# Mutating a nanobody at its interface with an HxlR family regulator

The target is an HxlR family transcriptional regulator from Methanobrevibacter: MNTYSKCPIDLVVRLFKKKWVIEILRDLFFGKSRFSEFKQGKPNLSNKVLSNCLKAMEKDGLIKRISDRYERDVEYILTKKGQALNKIVYELAMFSIDEDLGDTKFNEETKGKMKRSFKDKLLFK

The starting binder is a nanobody (VHH): DVQLQASGGGSVQAGGSLRLSCVASQNIRTIELMGWYRQVPGSQRERVALISKVQIYYAGSVEGRFTISRDNAKNSIYLQMNNLKPEDSAVYYCRANMGRSYWGQGTQVTVSS

Here is the predicted structure of the unmutated complex.
Amino acid sequence: MNTYSKCPIDLVVRLFKKKWVIEILRDLFFGKSRFSEFKQGKPNLSNKVLSNCLKAMEKDGLIKRISDRYERDVEYILTKKGQALNKIVYELAMFSIDEDLGDTKFNEETKGKMKRSFKDKLLFK
Amino acid sequence: DVQLQASGGGSVQAGGSLRLSCVASQNIRTIELMGWYRQVPGSQRERVALISKVQIYYAGSVEGRFTISRDNAKNSIYLQMNNLKPEDSAVYYCRANMGRSYWGQGTQVTVSS
Repeated sequence: MNTYSKCPIDLVVRLFKKKWVIEILRDLFFGKSRFSEFKQGKPNLSNKVLSNCLKAMEKDGLIKRISDRYERDVEYILTKKGQALNKIVYELAMFSIDEDLGDTKFNEETKGKMKRSFKDKLLFK
Repeated sequence: DVQLQASGGGSVQAGGSLRLSCVASQNIRTIELMGWYRQVPGSQRERVALISKVQIYYAGSVEGRFTISRDNAKNSIYLQMNNLKPEDSAVYYCRANMGRSYWGQGTQVTVSS
């Protein structure tokens, strides 16, 4: 990493360079906190890749790993810094919905329901 | 050491409600994570709901029906359980994490058809 200052956008982009960081943040905002839950719906996400991603997110101060002394009932939770990314994740979802980035075109009623769900999870905490 | 006392379990019919309470022996303002887990005999303990200083987490099976809350003045957390289903029957345990995890005694919840 360079030792001199960079544009603030470049600095924040580094938080997202590892694959899956944004998807795991979405999952955390939707109330998932366990390793097995992050794997749900991600068939190409190996245990090793997920472990490395979570370690990187913890190193960056976005999450904290909570365990007991016997390494049981491990949870990953958002830090204050990680929680502060809520509006960025929200705006990613809004852009995706408004621009119809998926293969399926949604009608306005469905888009409205999707937008309310993201608003409830990301903005009303 | 933090001691946790869970209460409020009982028997109800499906569709009913119960409210669990967990009282901590220390000021919960300093506790980074508290919450509820449940266990059916022969199964792993399942996370139900967690509350941190910045976020609430729910298992998908209980979201929309259960609400976790905190009362700092009473050093307590609560789990309001609405629209209960037979599959919610379990022993419910309170957890607090501050440096390490502390667990309360279980309280039985039984939901009949």

The site centres on target strands bearing K64, I66, E75, I77 and L78, flanked by the region around F29 and G31 and by a charged loop containing D68, R69 and D73. The binder's CDR1 meets the strands, CDR2 lies against target G31 and L78, and CDR3 faces the charged loop. Numbering is sequential along each chain and follows no antibody scheme.

Every structure and outcome here is a computational prediction, with no laboratory measurement behind it. Each candidate is made from, and compared with, the best design so far, called the parent.

## S101R

S101R is predicted to weaken binding. In CDR3, serine rests against target D68, whereas arginine forms salt bridges with target D73 and E75. Binder R45 and R95 lose their bonds to D73, so the added cation may be competing for an acidic patch that is already occupied.

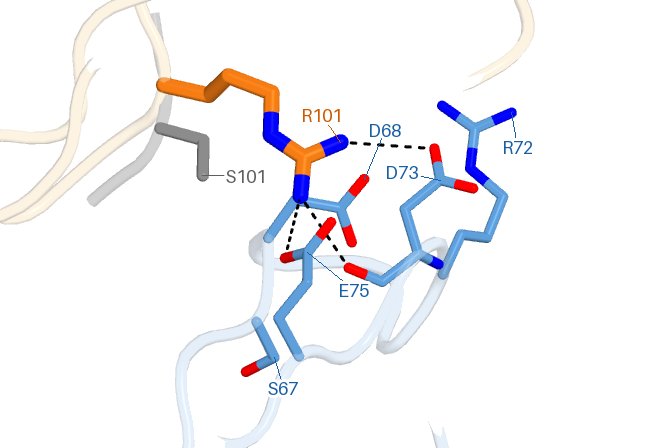
S101R, with the old side chain in gray, the new one in orange, and target residues including D68, D73 and E75 in blue. Throughout, dashed lines are the polar contacts of just the one model drawn; the text follows the consensus of the predictions, so the two can differ.

## I56S+S101E

With I56S+S101E, the modelled interface improves. Binder position 56, in CDR2, only grazes target G31 before and after. Glutamate at 101 gains a salt bridge to target R69, which plausibly outweighs its proximity to target D68 and the contacts lost by binder Y37 and R95. Neither mutation can be credited alone, and both are carried forward.

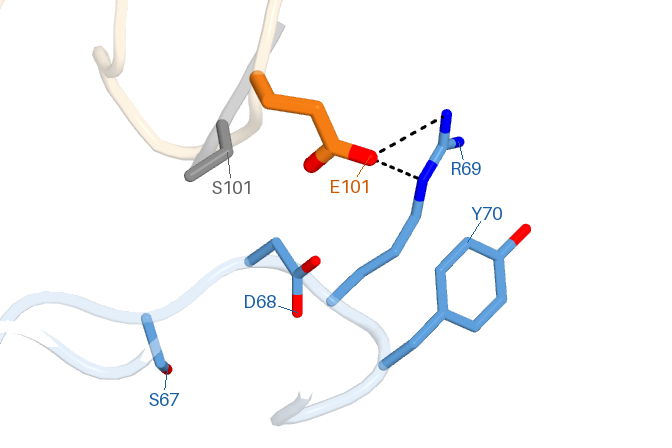
S101E beside target S67, D68, R69 and Y70.

## Y57M+N97R

Y57M+N97R is predicted to impair binding severely. The CDR2 tyrosine lies against target G31, S33 and I77 and hydrogen-bonds to the L78 backbone, while methionine retains only G31. In CDR3, arginine adds salt bridges to target D73 and E75, yet these do not rescue the pair.

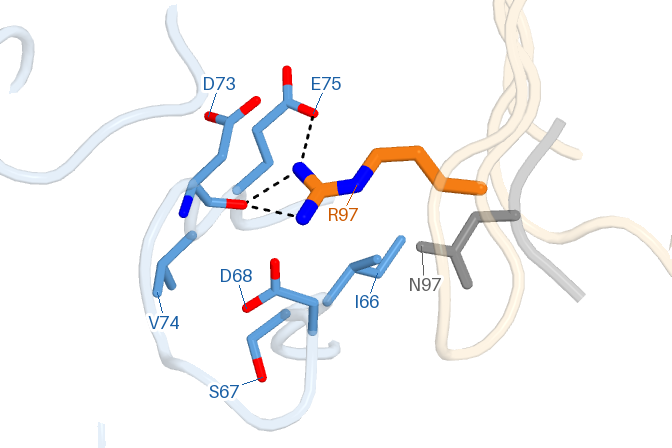
N97R among target I66, S67, D73 and E75.

## Q55A

The modelled interface deteriorates sharply with Q55A. This CDR2 glutamine hydrogen-bonds to the backbone of target F29 and leans on L78. Alanine, short and without a polar side chain, does neither and merely brushes target Q83.

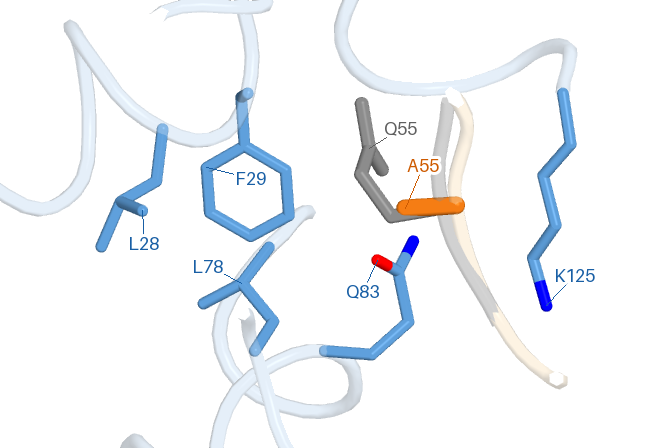
Q55A near target L28, F29, L78 and Q83.

## E32Q

E32Q is predicted to weaken binding greatly. In the parent, this CDR1 glutamate forms a salt bridge with target K64. Glutamine has a similar shape but is neutral, which suggests that the charge matters. The candidate cannot be placed reliably on the target, however, so its contacts are unknown.

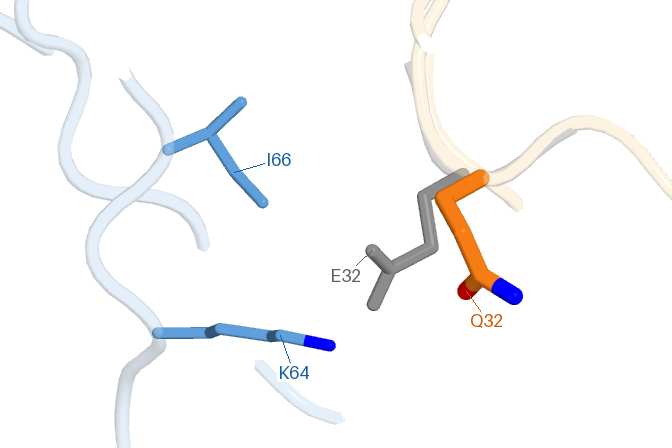
E32Q superimposed on the parent's pose, beside target K64 and I66.

## Y57N

Under Y57N, the modelled interface deteriorates markedly. Asparagine touches target G31 but gives up S33, I77 and the bond to L78. Binder Q55 and Y58 also lose hydrogen bonds to the backbone of target F29 and G31, respectively, so the tyrosine appears to hold its CDR2 neighbours in place.

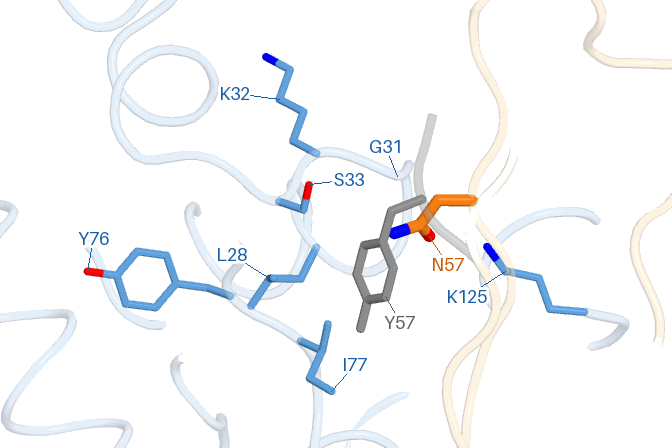
Y57N with target G31, S33 and I77.

## R95K

R95K is predicted to strengthen binding. The CDR3 arginine scarcely reaches target D68 and D73, whereas lysine forms salt bridges with both, and binder Y37 regains contact with D73. The compact amine probably fits between the carboxylates better than a broad guanidinium group does. The mutation joins the parent.

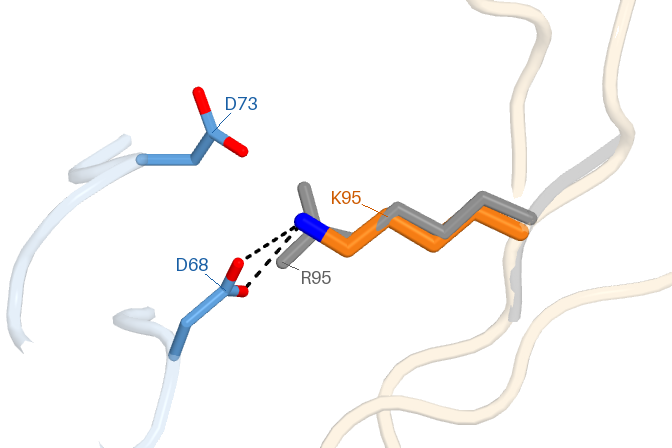
R95K with target D68 and D73.

## Q55I

Q55I is predicted to impair binding greatly. Isoleucine preserves contact with target L78 but cannot reproduce the amide's hydrogen bonds to the backbone of target L28 and F29. Binder Y58 also loses its backbone pairing with target G31. Hydrophobic contact alone seems insufficient here.

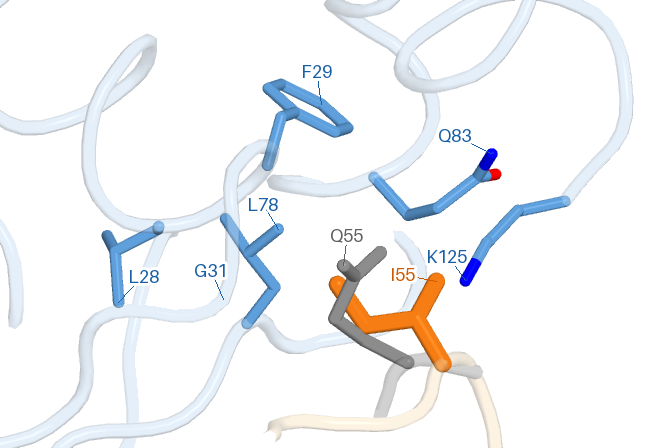
Q55I near target L28, F29, G31 and L78.

## L33P+Y57F

With L33P+Y57F, the modelled interface deteriorates severely. In the parent, the CDR1 leucine covers target I66, E75 and I77. Proline could distort that loop, and phenylalanine lacks the tyrosine's hydroxyl, but no dependable bound arrangement emerges and the effects cannot be separated.

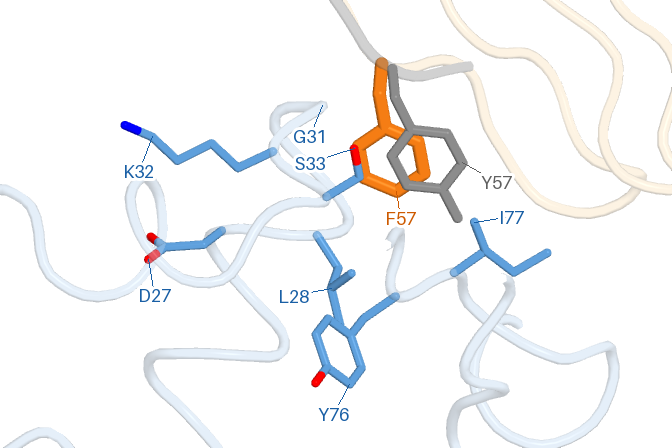
Y57F laid onto the parent's pose, near target G31, S33 and I77.

## K95R+E101M

K95R+E101M is predicted to weaken binding. The restored arginine keeps the salt bridge to target D73 but loses that to D68. Methionine removes a like-charge pairing with target D68, yet also gives up a hydrogen bond to the R69 backbone. Either loss could contribute.

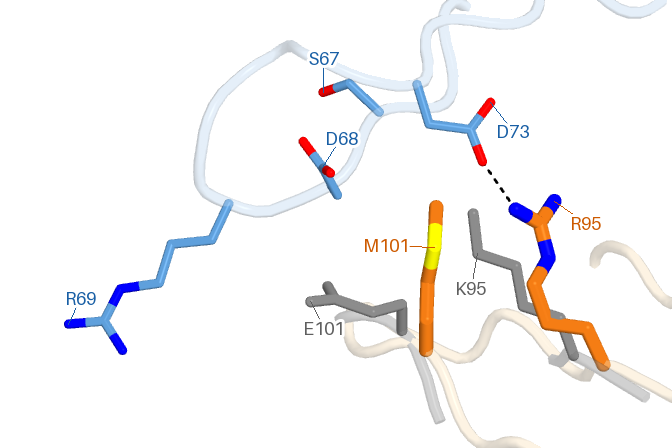
K95R+E101M beside target D68, R69 and D73.

## L33I

L33I is predicted to impair binding substantially. Of leucine's target partners I66, E75 and I77, isoleucine retains only I77, and binder K95 loses its salt bridges to target D68 and D73. Branching closer to the backbone may alter how the nanobody sits on the strands.

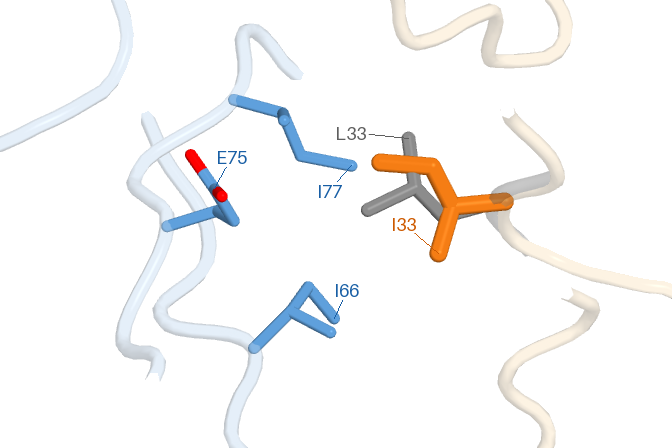
L33I against target I66, E75 and I77.

## L50F+Y57N

The modelled interface deteriorates greatly with L50F+Y57N. In CDR2, phenylalanine contacts target S33, where leucine contacted E75. Asparagine bonds to the target G31 backbone but again abandons S33, I77 and L78. Since Y57N alone is already very costly, the effect of L50F remains unclear.

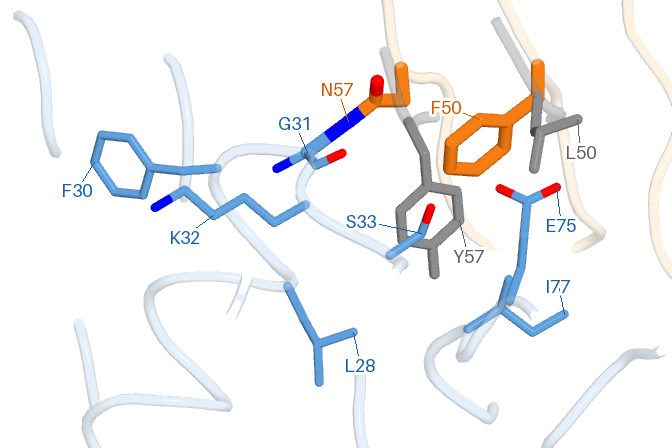
L50F+Y57N among target G31, S33, E75 and I77.

## Y57Q

Y57Q is predicted to weaken binding sharply. Although longer than asparagine, glutamine likewise reaches only target G31, and binder Q55 and Y58 again lose their bonds to target F29 and G31. A flexible amide seems a poor substitute for a rigid ring with a polar tip.

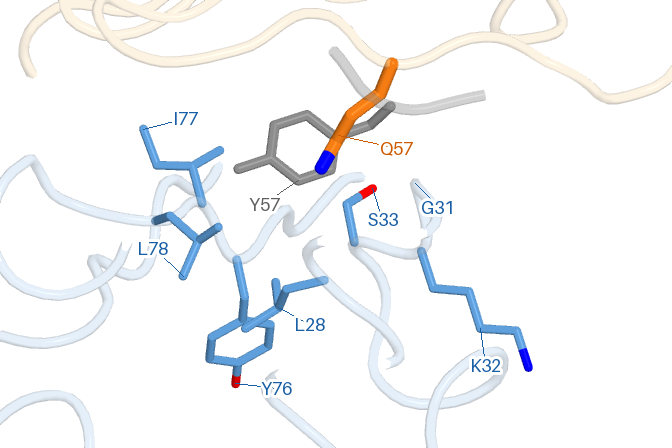
Y57Q with target G31, S33, I77 and L78.

## Y57R+E101H

Y57R+E101H is predicted to impair binding severely. It replaces both the tyrosine bonded to target L78 and the glutamate bonded to target R69. The resulting complex is too uncertain for its contacts to explain the outcome.

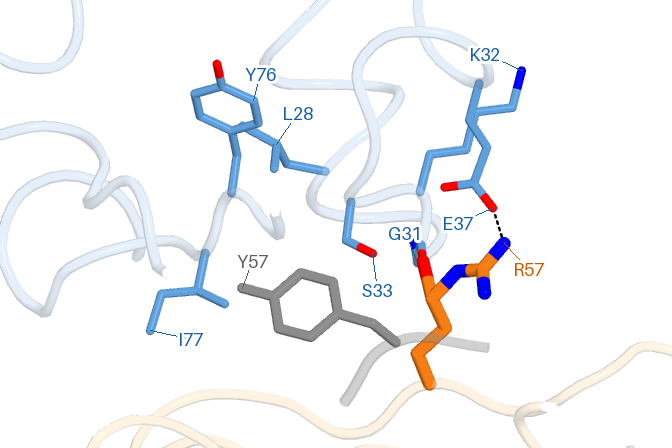
Y57R overlaid on the parent's pose, near target G31, S33, E37 and I77.

## L50S

The modelled interface improves with L50S. Leucine merely rests against target E75, whereas serine hydrogen-bonds to it, and a small hydroxyl probably suits this carboxylate better than a hydrocarbon does. Binder Y37 also gains a hydrogen bond to target D73, and binder Y57 now reaches target K32. The mutation is retained.

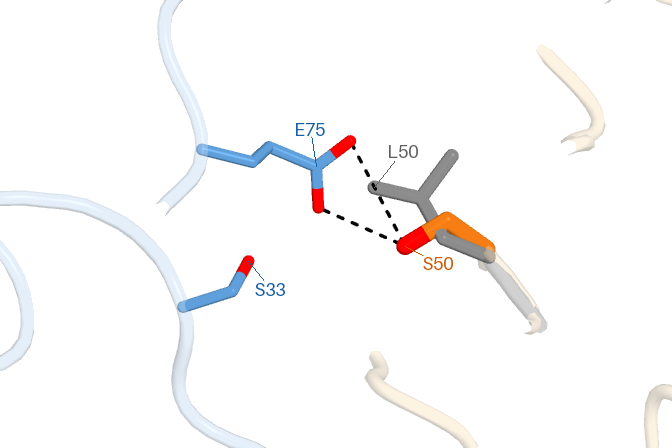
L50S beside target S33 and E75.

## L33Y

L33Y is predicted to weaken binding greatly. Tyrosine keeps contact with target I66 and E75 and adds a hydrogen bond to the latter, but loses I77. Binder Q55 and K95 lose their bonds to target L28 and D68, respectively, suggesting that the larger ring disturbs the wider fit.

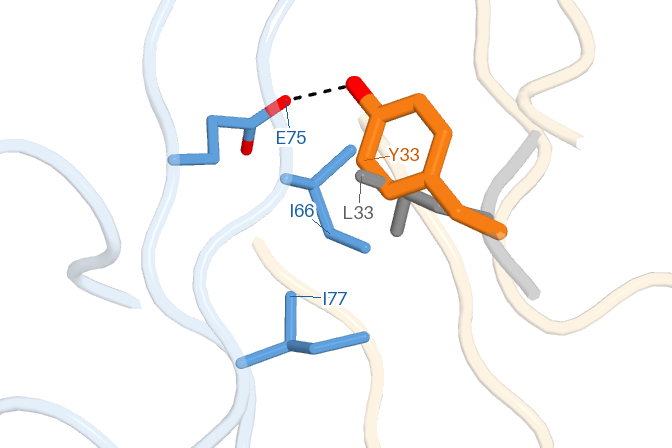
L33Y against target I66, E75 and I77.

## L33M

With L33M, the modelled interface deteriorates. Methionine keeps target I77 but loses I66 and E75, while binder N97 switches its hydrogen bond from target D68 to the S67 backbone. The salt bridges of binder K95 survive, which may explain why the penalty is smaller than for isoleucine.

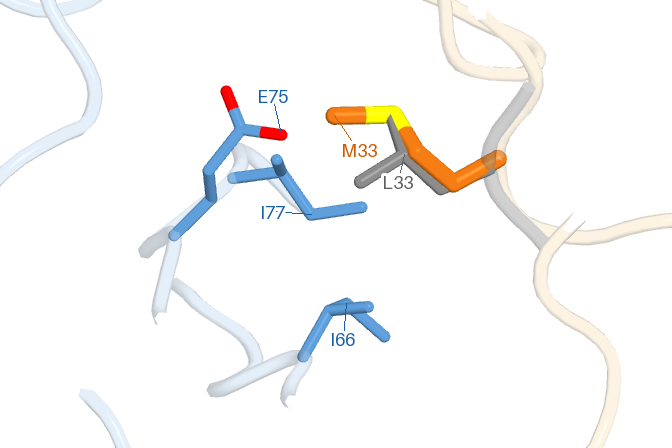
L33M against target I66, E75 and I77.

## Y57F

Y57F is predicted to impair binding severely. The ring still lies against target G31, S33 and I77, but the K32 contact and the hydrogen bond to L78 disappear. Binder S50 and Q55 also lose their bonds to target E75 and F29. Only the hydroxyl is removed, so it appears to anchor much of CDR2.

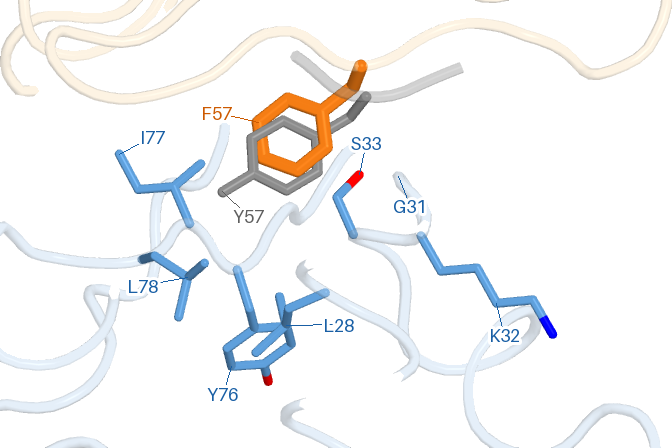
Y57F with target G31, K32, S33, I77 and L78.

## The resulting design

The best design overall carries L50S+I56S+R95K+S101E. Its interface is modelled with confidence and is greatly improved over that of the starting nanobody.

Its sequence is: DVQLQASGGGSVQAGGSLRLSCVASQNIRTIELMGWYRQVPGSQRERVASISKVQSYYAGSVEGRFTISRDNAKNSIYLQMNNLKPEDSAVYYCKANMGREYWGQGTQVTVSS

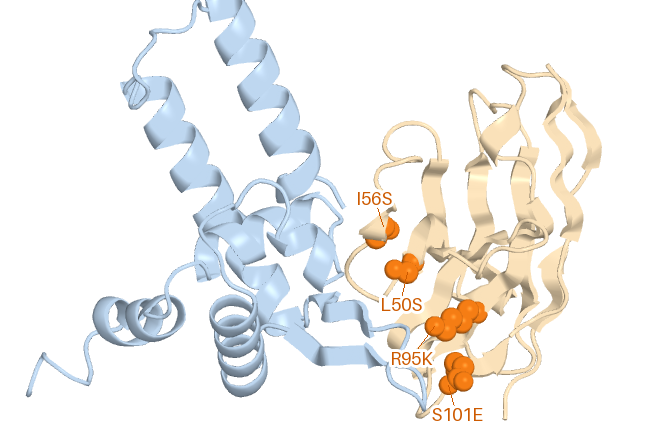
The whole final complex, with the target in pale blue, the binder in pale orange and the side chains of L50S+I56S+R95K+S101E as orange spheres.

## What the target asks of a binder

The predictions favor a CDR2 that hydrogen-bonds to the target's backbone. Binder Y57 needs its hydroxyl-bearing ring to cover target I77 and bond to L78, and binder Q55 needs its amide for target L28 and F29. In CDR1, they favor an acid at position 32 opposite target K64, and leucine at 33, the only residue tried there that is seen to span target I66, E75 and I77.

At the charged side of the site, the favored binder residues are serine at 50 for target E75 and lysine at 95 for target D68 and D73. Glutamate at 101 complements target R69, although its benefit is seen only together with I56S. The predictions argue against reshaping binder L33, neutralizing E32, replacing Q55 or Y57 even conservatively, and adding arginine to CDR3 simply because the target's surface there is acidic.